# Changes to a minibinder against a DUF192 protein

The target is a DUF192 domain-containing protein from Nitrosomonas.

Target sequence: MIMKVARYTCLLMLTVACSTGVATDEQTTKCTLHFSTGQILTNVPVAETQMEQERGLSKTHDVSRGMLFIWPQAAMRVFWMRDTWMPLQVGFFDSSGNLFQIEDMEPNTDTLHESKQAANMALELASGQYQAMGFVAGKTVLLRGQCN

Starting binder sequence: QVLNIPAPDPRRRREQADIAERALRRGKGTFREHFHRQFPIYDLSEEQAEQLFRFLIRVARREAER

Modelled complex:
């Protein structure tokens, strides 16, 4: 049970080499995200599996690309910053792409950050990036993502 | 980091809420152990376990209000 993962949702050109072993530092899915503000975030890594989501951006100082968390169904979500070294904010999006909540999260804290309504996507960014991009809860919409 | 606590299925989420209600009724000092029995991969404090039990109840109640 312990492991797994990795997949082998492989790089585009590599359809066959996939194995079920532990992926080293392979990048898996990354998306370019387009927002109602006109802003575009490129090469955003995606956390789809339970293991990727539980790891998030912990134990790294490089949070410059953020991380998009996705689920097939909207539900209430909980985040924390255990072993997460860089200050982050998380934005929660509903199934129509509306940003409905932004939470400030301090590094190395076990504070539980709950979504206030069901979310099928969440986006972690370095603290300050939501403001710098002009993203506003209640107004900003994630219009589409193009993933490789 | 995400805590993948609510089950993906609504019926299972209702079962989780029932378990959470029973756990809370057992009283202080028991929440960490009972929560860990349900979610072995999370090592939480007593207070965090209480918070997540209450969260599971809120999740199920919100769904019932639809």
């Amino acid at each position: 049970m312990i492991m797994k993962v990795a997949r082998y949702t492989c790089l585009l050109m590599l359809t066959v080499a996939c194995s079920t072993g532990v992926a080293t530092d392979e990048q898996t899915t990354k998306c370019t995200l387009h927002f109602s503000t006109g802003q575009i975030l490129t090469n955003v890594p995606v956390a789809e599996t339970q293991m990727e989501q539980e790891r998030g951006l912990s134990k790294t100082h490089d949070v410059s690309r953020g991380m998009l968390f996705i689920w097939p169904q909207a539900a209430m979500r909980v985040f924390w910053m255990r072993d997460t070294w860089m200050p982050l904010q998380v934005g929660f999006f509903d199934s129509s792409g509306n940003l409905f909540q932004i939470e400030d999260m301090e590094p190395n804290t076990d504070t539980l950050h709950e979504s206030k309504q069901a979310a099928n996507m969440a986006l972690e960014l370095a603290s300050g990036q939501y403001q710098a991009m002009g993203f506003v809860a209640g107004k900003t919409v994630l219009l589409r993502g193009q993933c490789n | 980091q995400v805590l993948n606590i609510p089950a993906p299925d609504p019926r299972r989420r209702r079962e989780q809420a029932d378990i959470a209600e029973r756990a809370l009724r057992r009283g202080k000092g028991t929440f960490r152990e009972h929560f860990h029995r349900q979610f072995p991969i999370y090592d939480l404090s007593e207070e965090q376990a209480e918070q997540l039990f209450r969260f599971l109840i809120r999740v199920a109640r919100r769904e019932a209000e639809r």

All structures and outcomes here are model predictions, and experiments might show different effects on binding.

## The N-terminal segment, central loop and third helix

Step 1 makes three changes to the starting binder, the first parent sequence: L3R, N4L and L52F. In the N-terminal segment, L3 pairs its backbone with target V78 and touches target F79, W80 and L112, while N4 meets target Q50. L52, in the third helix, rests on target V78 and L112. The variant ranks far lower and cannot be placed reliably. Charge or extra bulk may disrupt this hydrophobic patch, but no change is isolated.

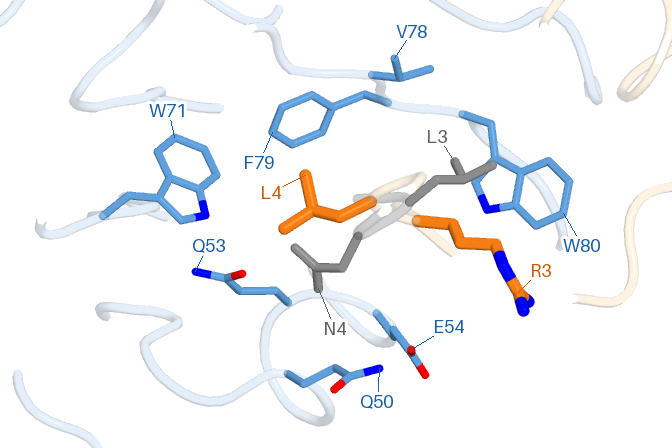
L3R and N4L near target Q50, V78, F79 and W80, with old side chains gray, new ones orange and target residues blue. Each close-up shows one of several predicted models, with close polar atoms joined by dashes; a bond that most other predictions lack is treated as absent in the text.

Step 2, D43P, alters a residue in the binder's central loop whose backbone hydrogen-bonds to target R82. The ranking is about level, and the parent sequence stays. Proline keeps the bond, suggesting that the aspartate side chain contributes little here.

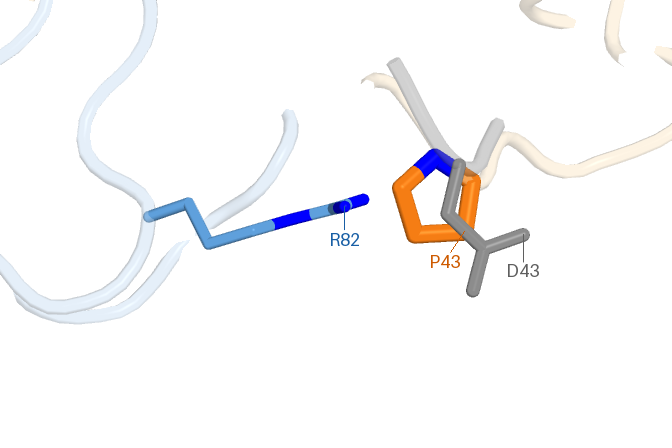
D43P beside target R82.

In step 3, F55Y adds a hydroxyl to a third-helix ring that lies against target M76, V78 and E114. The design ranks lower, with an uncertain binding mode. A polar group may be costly to bury against methionine and valine.

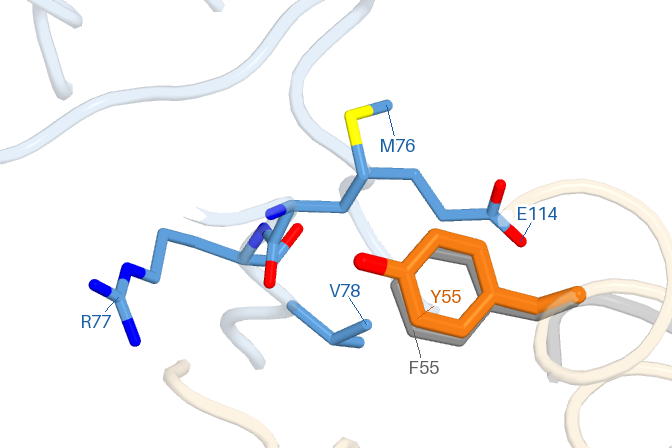
F55Y, laid onto the earlier design's pose, near target M76, V78 and E114.

Step 4 tests R62W farther along that helix, where arginine touches target M76 and hydrogen-bonds to the backbone of target K116. It ranks about the same and is not kept. Tryptophan leans on target A118 instead, and binder Q51 gains a hydrogen bond to the backbone of target L112, so gains may offset losses.

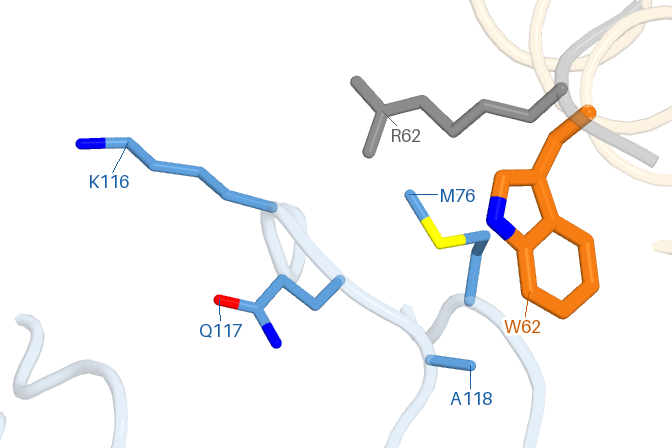
R62W near target M76, K116 and A118.

Step 5, F55H, returns to the phenylalanine covering target M76, V78 and E114. This variant ranks lower, and its position on the target is unresolved. Histidine, like tyrosine, is a more polar ring, which suggests that this site favors nonpolar character as well as a flat shape.

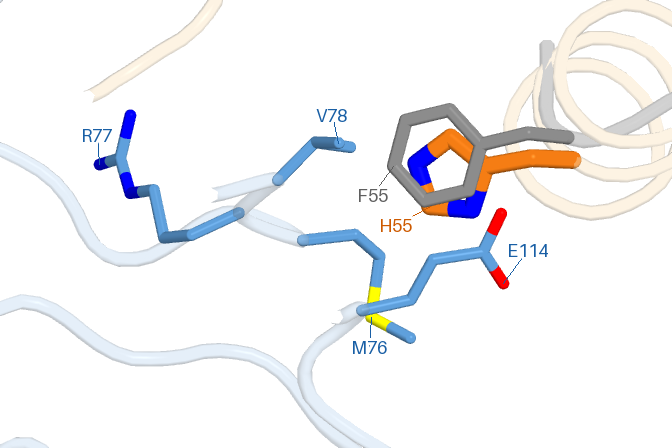
F55H near target M76, V78 and E114.

Step 6 introduces Q1T. The binder's first residue touches target E54, S58 and W80, hydrogen-bonds to target S58, W80 and the R82 backbone, and pairs its own backbone with that of W80. The ranking is essentially unchanged, so glutamine stays. Threonine retains the W80 bonds, contacts target E54, R55 and G56, and hydrogen-bonds to the E54 backbone, while its own backbone bonds to target E124. One polar network apparently substitutes for another.

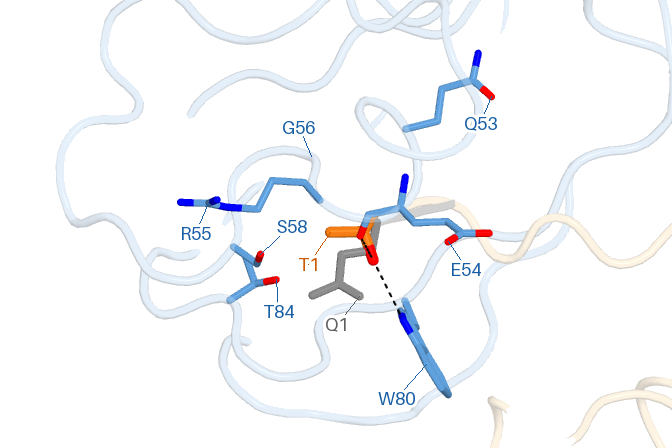
Q1T among target E54, R55, G56, S58 and W80.

## The first and third helices

Step 7, P10A, replaces a first-helix proline that has no persistent contact with the target. The variant ranks alongside the parent sequence and is set aside. Alanine makes no lasting contact either, consistent with a position outside the interface.

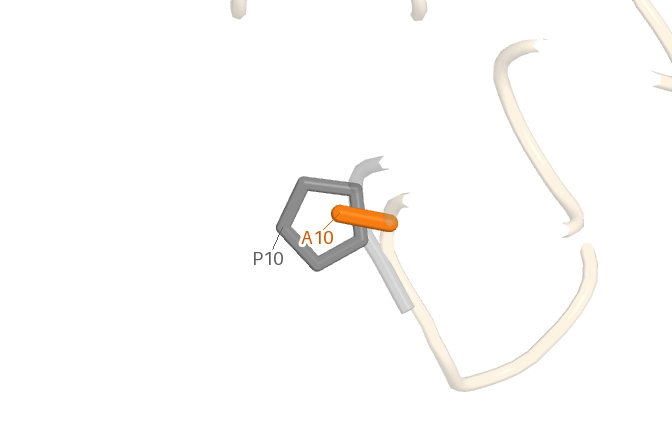
P10A, with no target residue close enough to be drawn.

With L52K, step 8 swaps out the third-helix leucine that sits against target V78 and L112. The result ranks far lower, and no dependable complex emerges. Lysine probably loses favorable interactions with water when pressed against these hydrophobic side chains, which offer its charge no partner.

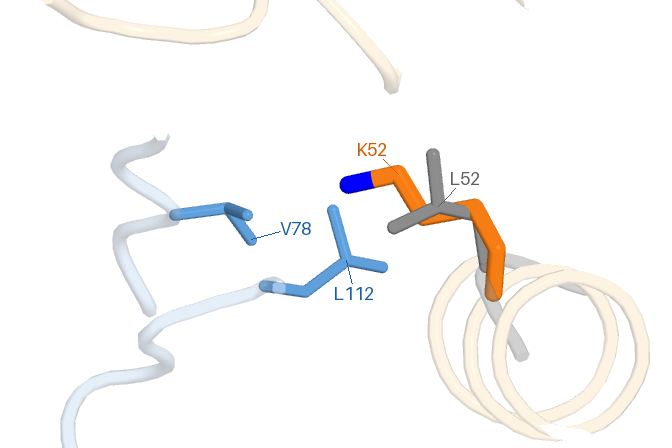
L52K facing target V78 and L112.

Step 9 makes Q48R one helical turn earlier, where glutamine hydrogen-bonds to the backbone of target D110 and touches target L112. It ranks lower, with a placement too uncertain to assign contacts. Arginine may be too long to reproduce the bond, or may be repelled by nearby target R82.

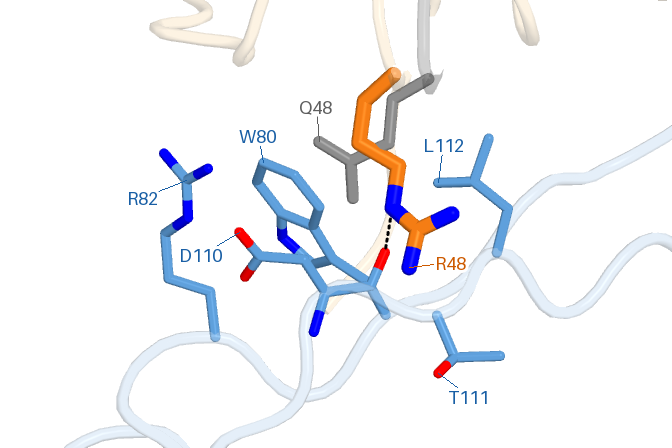
Q48R near target R82, D110 and L112.

## The binder's N terminus and the surrounding contacts

Step 10, Q1G, removes the side chain at the position contacting target E54, S58, W80 and R82. The design ranks higher and becomes the parent sequence. Glycine keeps only the backbone pairing with target W80, while binder N4 gains a hydrogen bond to target Q50. The glutamine's side-chain contacts thus appear dispensable, and a small, flexible residue may let the segment settle more easily.

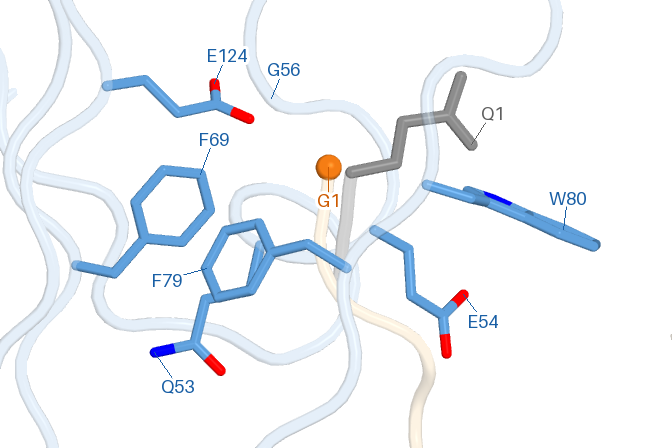
Q1G near target E54, G56, W80 and E124.

Step 11 combines G1M, R37E and R62E. G1 pairs with the backbone of target W80, R37 in the second helix has no stable target contact, and R62 touches target M76. The combination ranks lower. Methionine keeps the pairing, contacts target E54, R55, W80 and R82, and bonds through its backbone to target E124. However, binder E62 only grazes target A118, and binder N4 loses its bond to target Q50. Crowding at the terminus or the lost M76 contact could be responsible, though the effects cannot be separated.

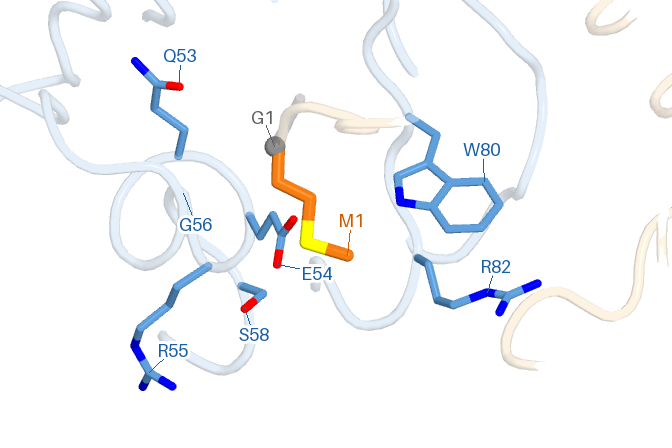
G1M among target E54, R55, W80 and R82.

Step 12 brings together D43F, F55Y and V59N. The D43 backbone bonds to target R82, F55 covers target M76, V78 and E114, and V59, also in the third helix, touches M76. This design ranks lower. Tyrosine keeps the ring's contacts and adds a hydrogen bond to the M76 backbone, but F43 merely brushes target R82 and D110, and N59 scarcely reaches target A75 and M76.

Elsewhere in the binder, Y42 trades contact with target W80 for a backbone bond to target R82, and Q48 settles against target D110. L3 loses target F79, and N4 loses its bond to target Q50. Added polarity around M76 is a plausible cost, in line with step 3, but any of the changes may contribute.

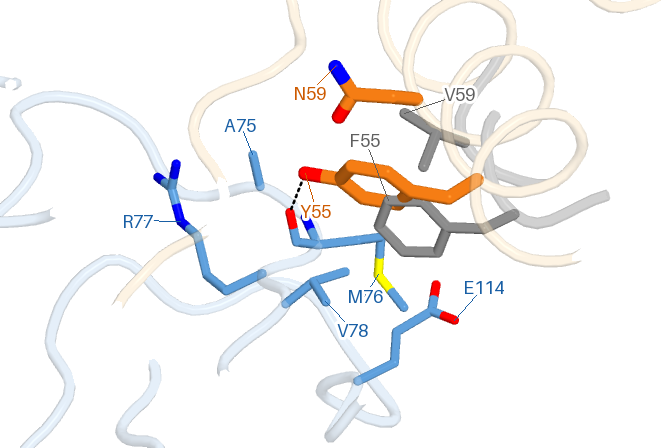
F55Y and V59N near target A75, M76, V78 and E114.

In step 13, V2A shortens a residue that pairs its backbone with target Q53 and nestles against target F69, W71 and F79. The variant ranks far lower and lacks a well-defined binding mode. In this parent sequence, alanine may fill the aromatic pocket too poorly to hold the segment in place.

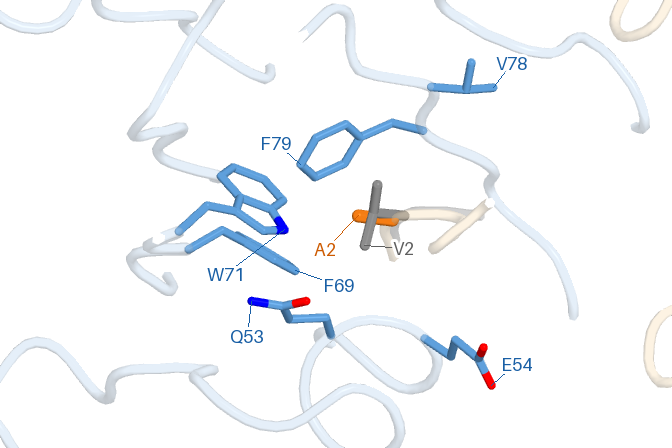
V2A beside target Q53, F69, W71 and F79.

Step 14, D43W, puts a large ring at the loop position whose backbone bonds to target R82. It ranks lower, although that bond survives. Binder N4 and Y42 gain hydrogen bonds to target E54, while N4 loses its bond to target Q50 and binder L3 loses target F79. Since proline is tolerated here, bulk that shifts neighboring contacts seems a likelier cause than the missing charge.

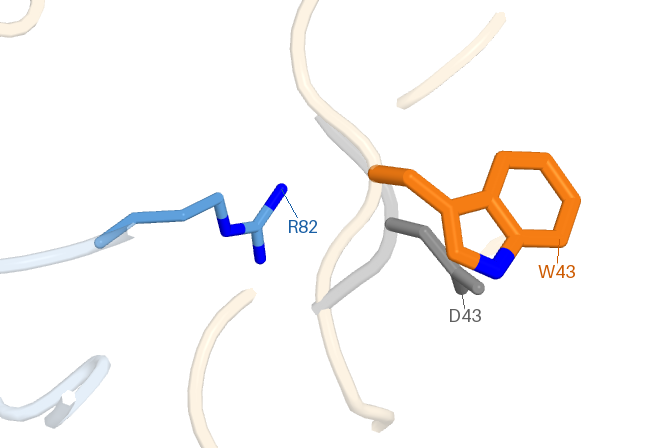
D43W beside target R82.

Step 15 tries Q51H in the third helix, where glutamine touches target L112 and hydrogen-bonds to target E114. The change ranks lower. Histidine preserves both interactions and also lies against E114, while binder Y42 gains a bond to target E54 and binder R62 leaves target M76. The local contacts do not explain the decline.

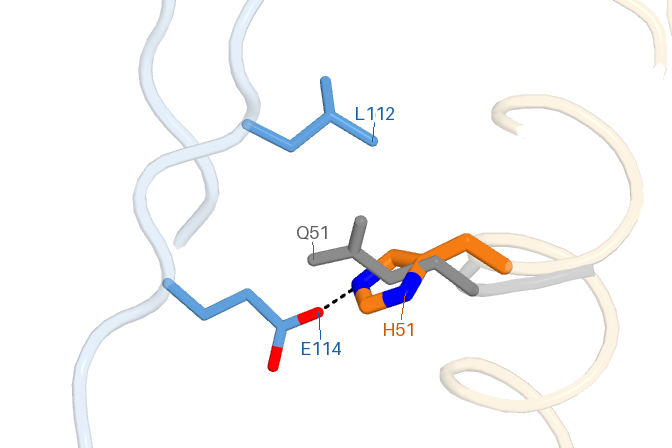
Q51H near target L112 and E114.

Step 16, G1D, replaces the glycine paired with the backbone of target W80. The design ranks far lower, and its docking is unreliable. The new carboxylate would lie near target E54 and E124, so charge repulsion is a likely reason.

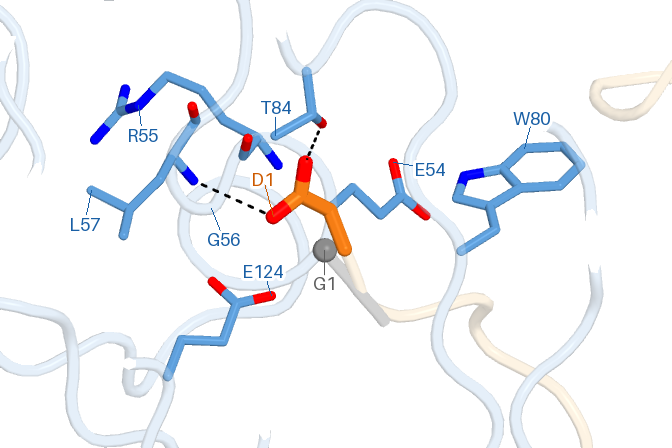
G1D near target E54, G56, W80 and E124.

Step 17 combines V2A, Q38L and L44V. V2 pairs with target Q53 and occupies the pocket of target F69, W71 and F79. Q38, in the second helix, has no lasting target contact, and L44, in the central loop, rests on target W80. The variant ranks far higher, and all three changes are kept.

Alanine retains the backbone pairing and aromatic contacts, V44 still meets target W80, and L38 stays off the interface. The backbone of binder G1 gains a bond to target E124, binder N4 leaves target Q50 to hydrogen-bond with target Q53 and W71, and binder L3 loses target F79. Because V2A alone ranks far lower on the same parent sequence, its effect evidently depends on Q38L, L44V or both. They may reshape the binder so that alanine seats well, but no single change can be credited.

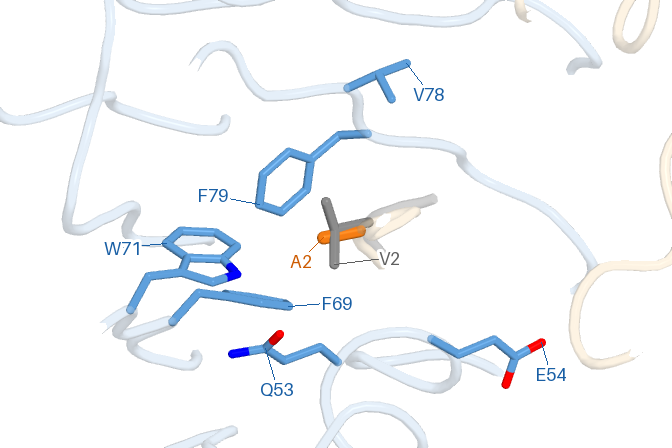
V2A with target Q53, F69, W71 and F79.

## The interface as a whole

The best design comes from step 17 and carries Q1G, V2A, Q38L and L44V. It ranks far higher than the start, and its interface is predicted with confidence.

Final binder sequence: GALNIPAPDPRRRREQADIAERALRRGKGTFREHFHRLFPIYDVSEEQAEQLFRFLIRVARREAER

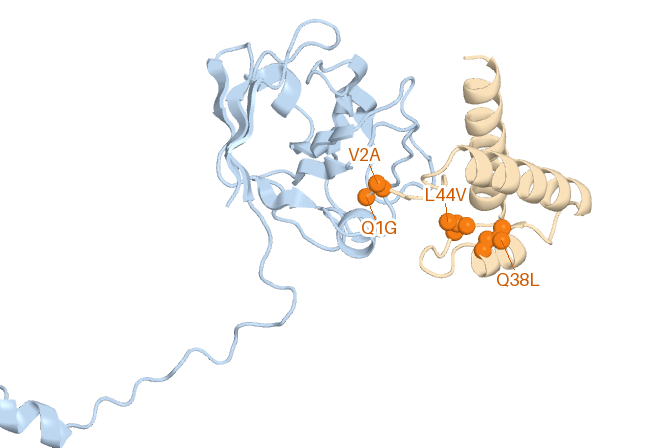
The final complex, with the target pale blue, the binder pale orange and side chains that differ from the start as orange spheres.

The predictions favor a binder whose first three residues pair their backbones with target W80, Q53 and V78. They favor glycine at position 1 and a small nonpolar residue at position 2, with alanine preferred over valine only alongside the changes at 38 and 44. Binder L3 and V44 supply hydrophobic contact with target W80, and binder N4 supplies hydrogen bonds. In the final model, binder I41 meets target Q50 and M51, binder Y42 lies against target E54 and W80, and binder D43 adds a salt bridge to its backbone bond with target R82.

Along the third helix, the predictions favor nonpolar L52, F55 and V59 over the patch formed by target M76, V78 and L112, bordered by glutamines at binder positions 48 and 51, with binder R58 pairing with target E114. They disfavor aspartate at binder position 1, a bulky ring at 43, positive charge at 48 or 52, histidine at 51 and polar rings at 55.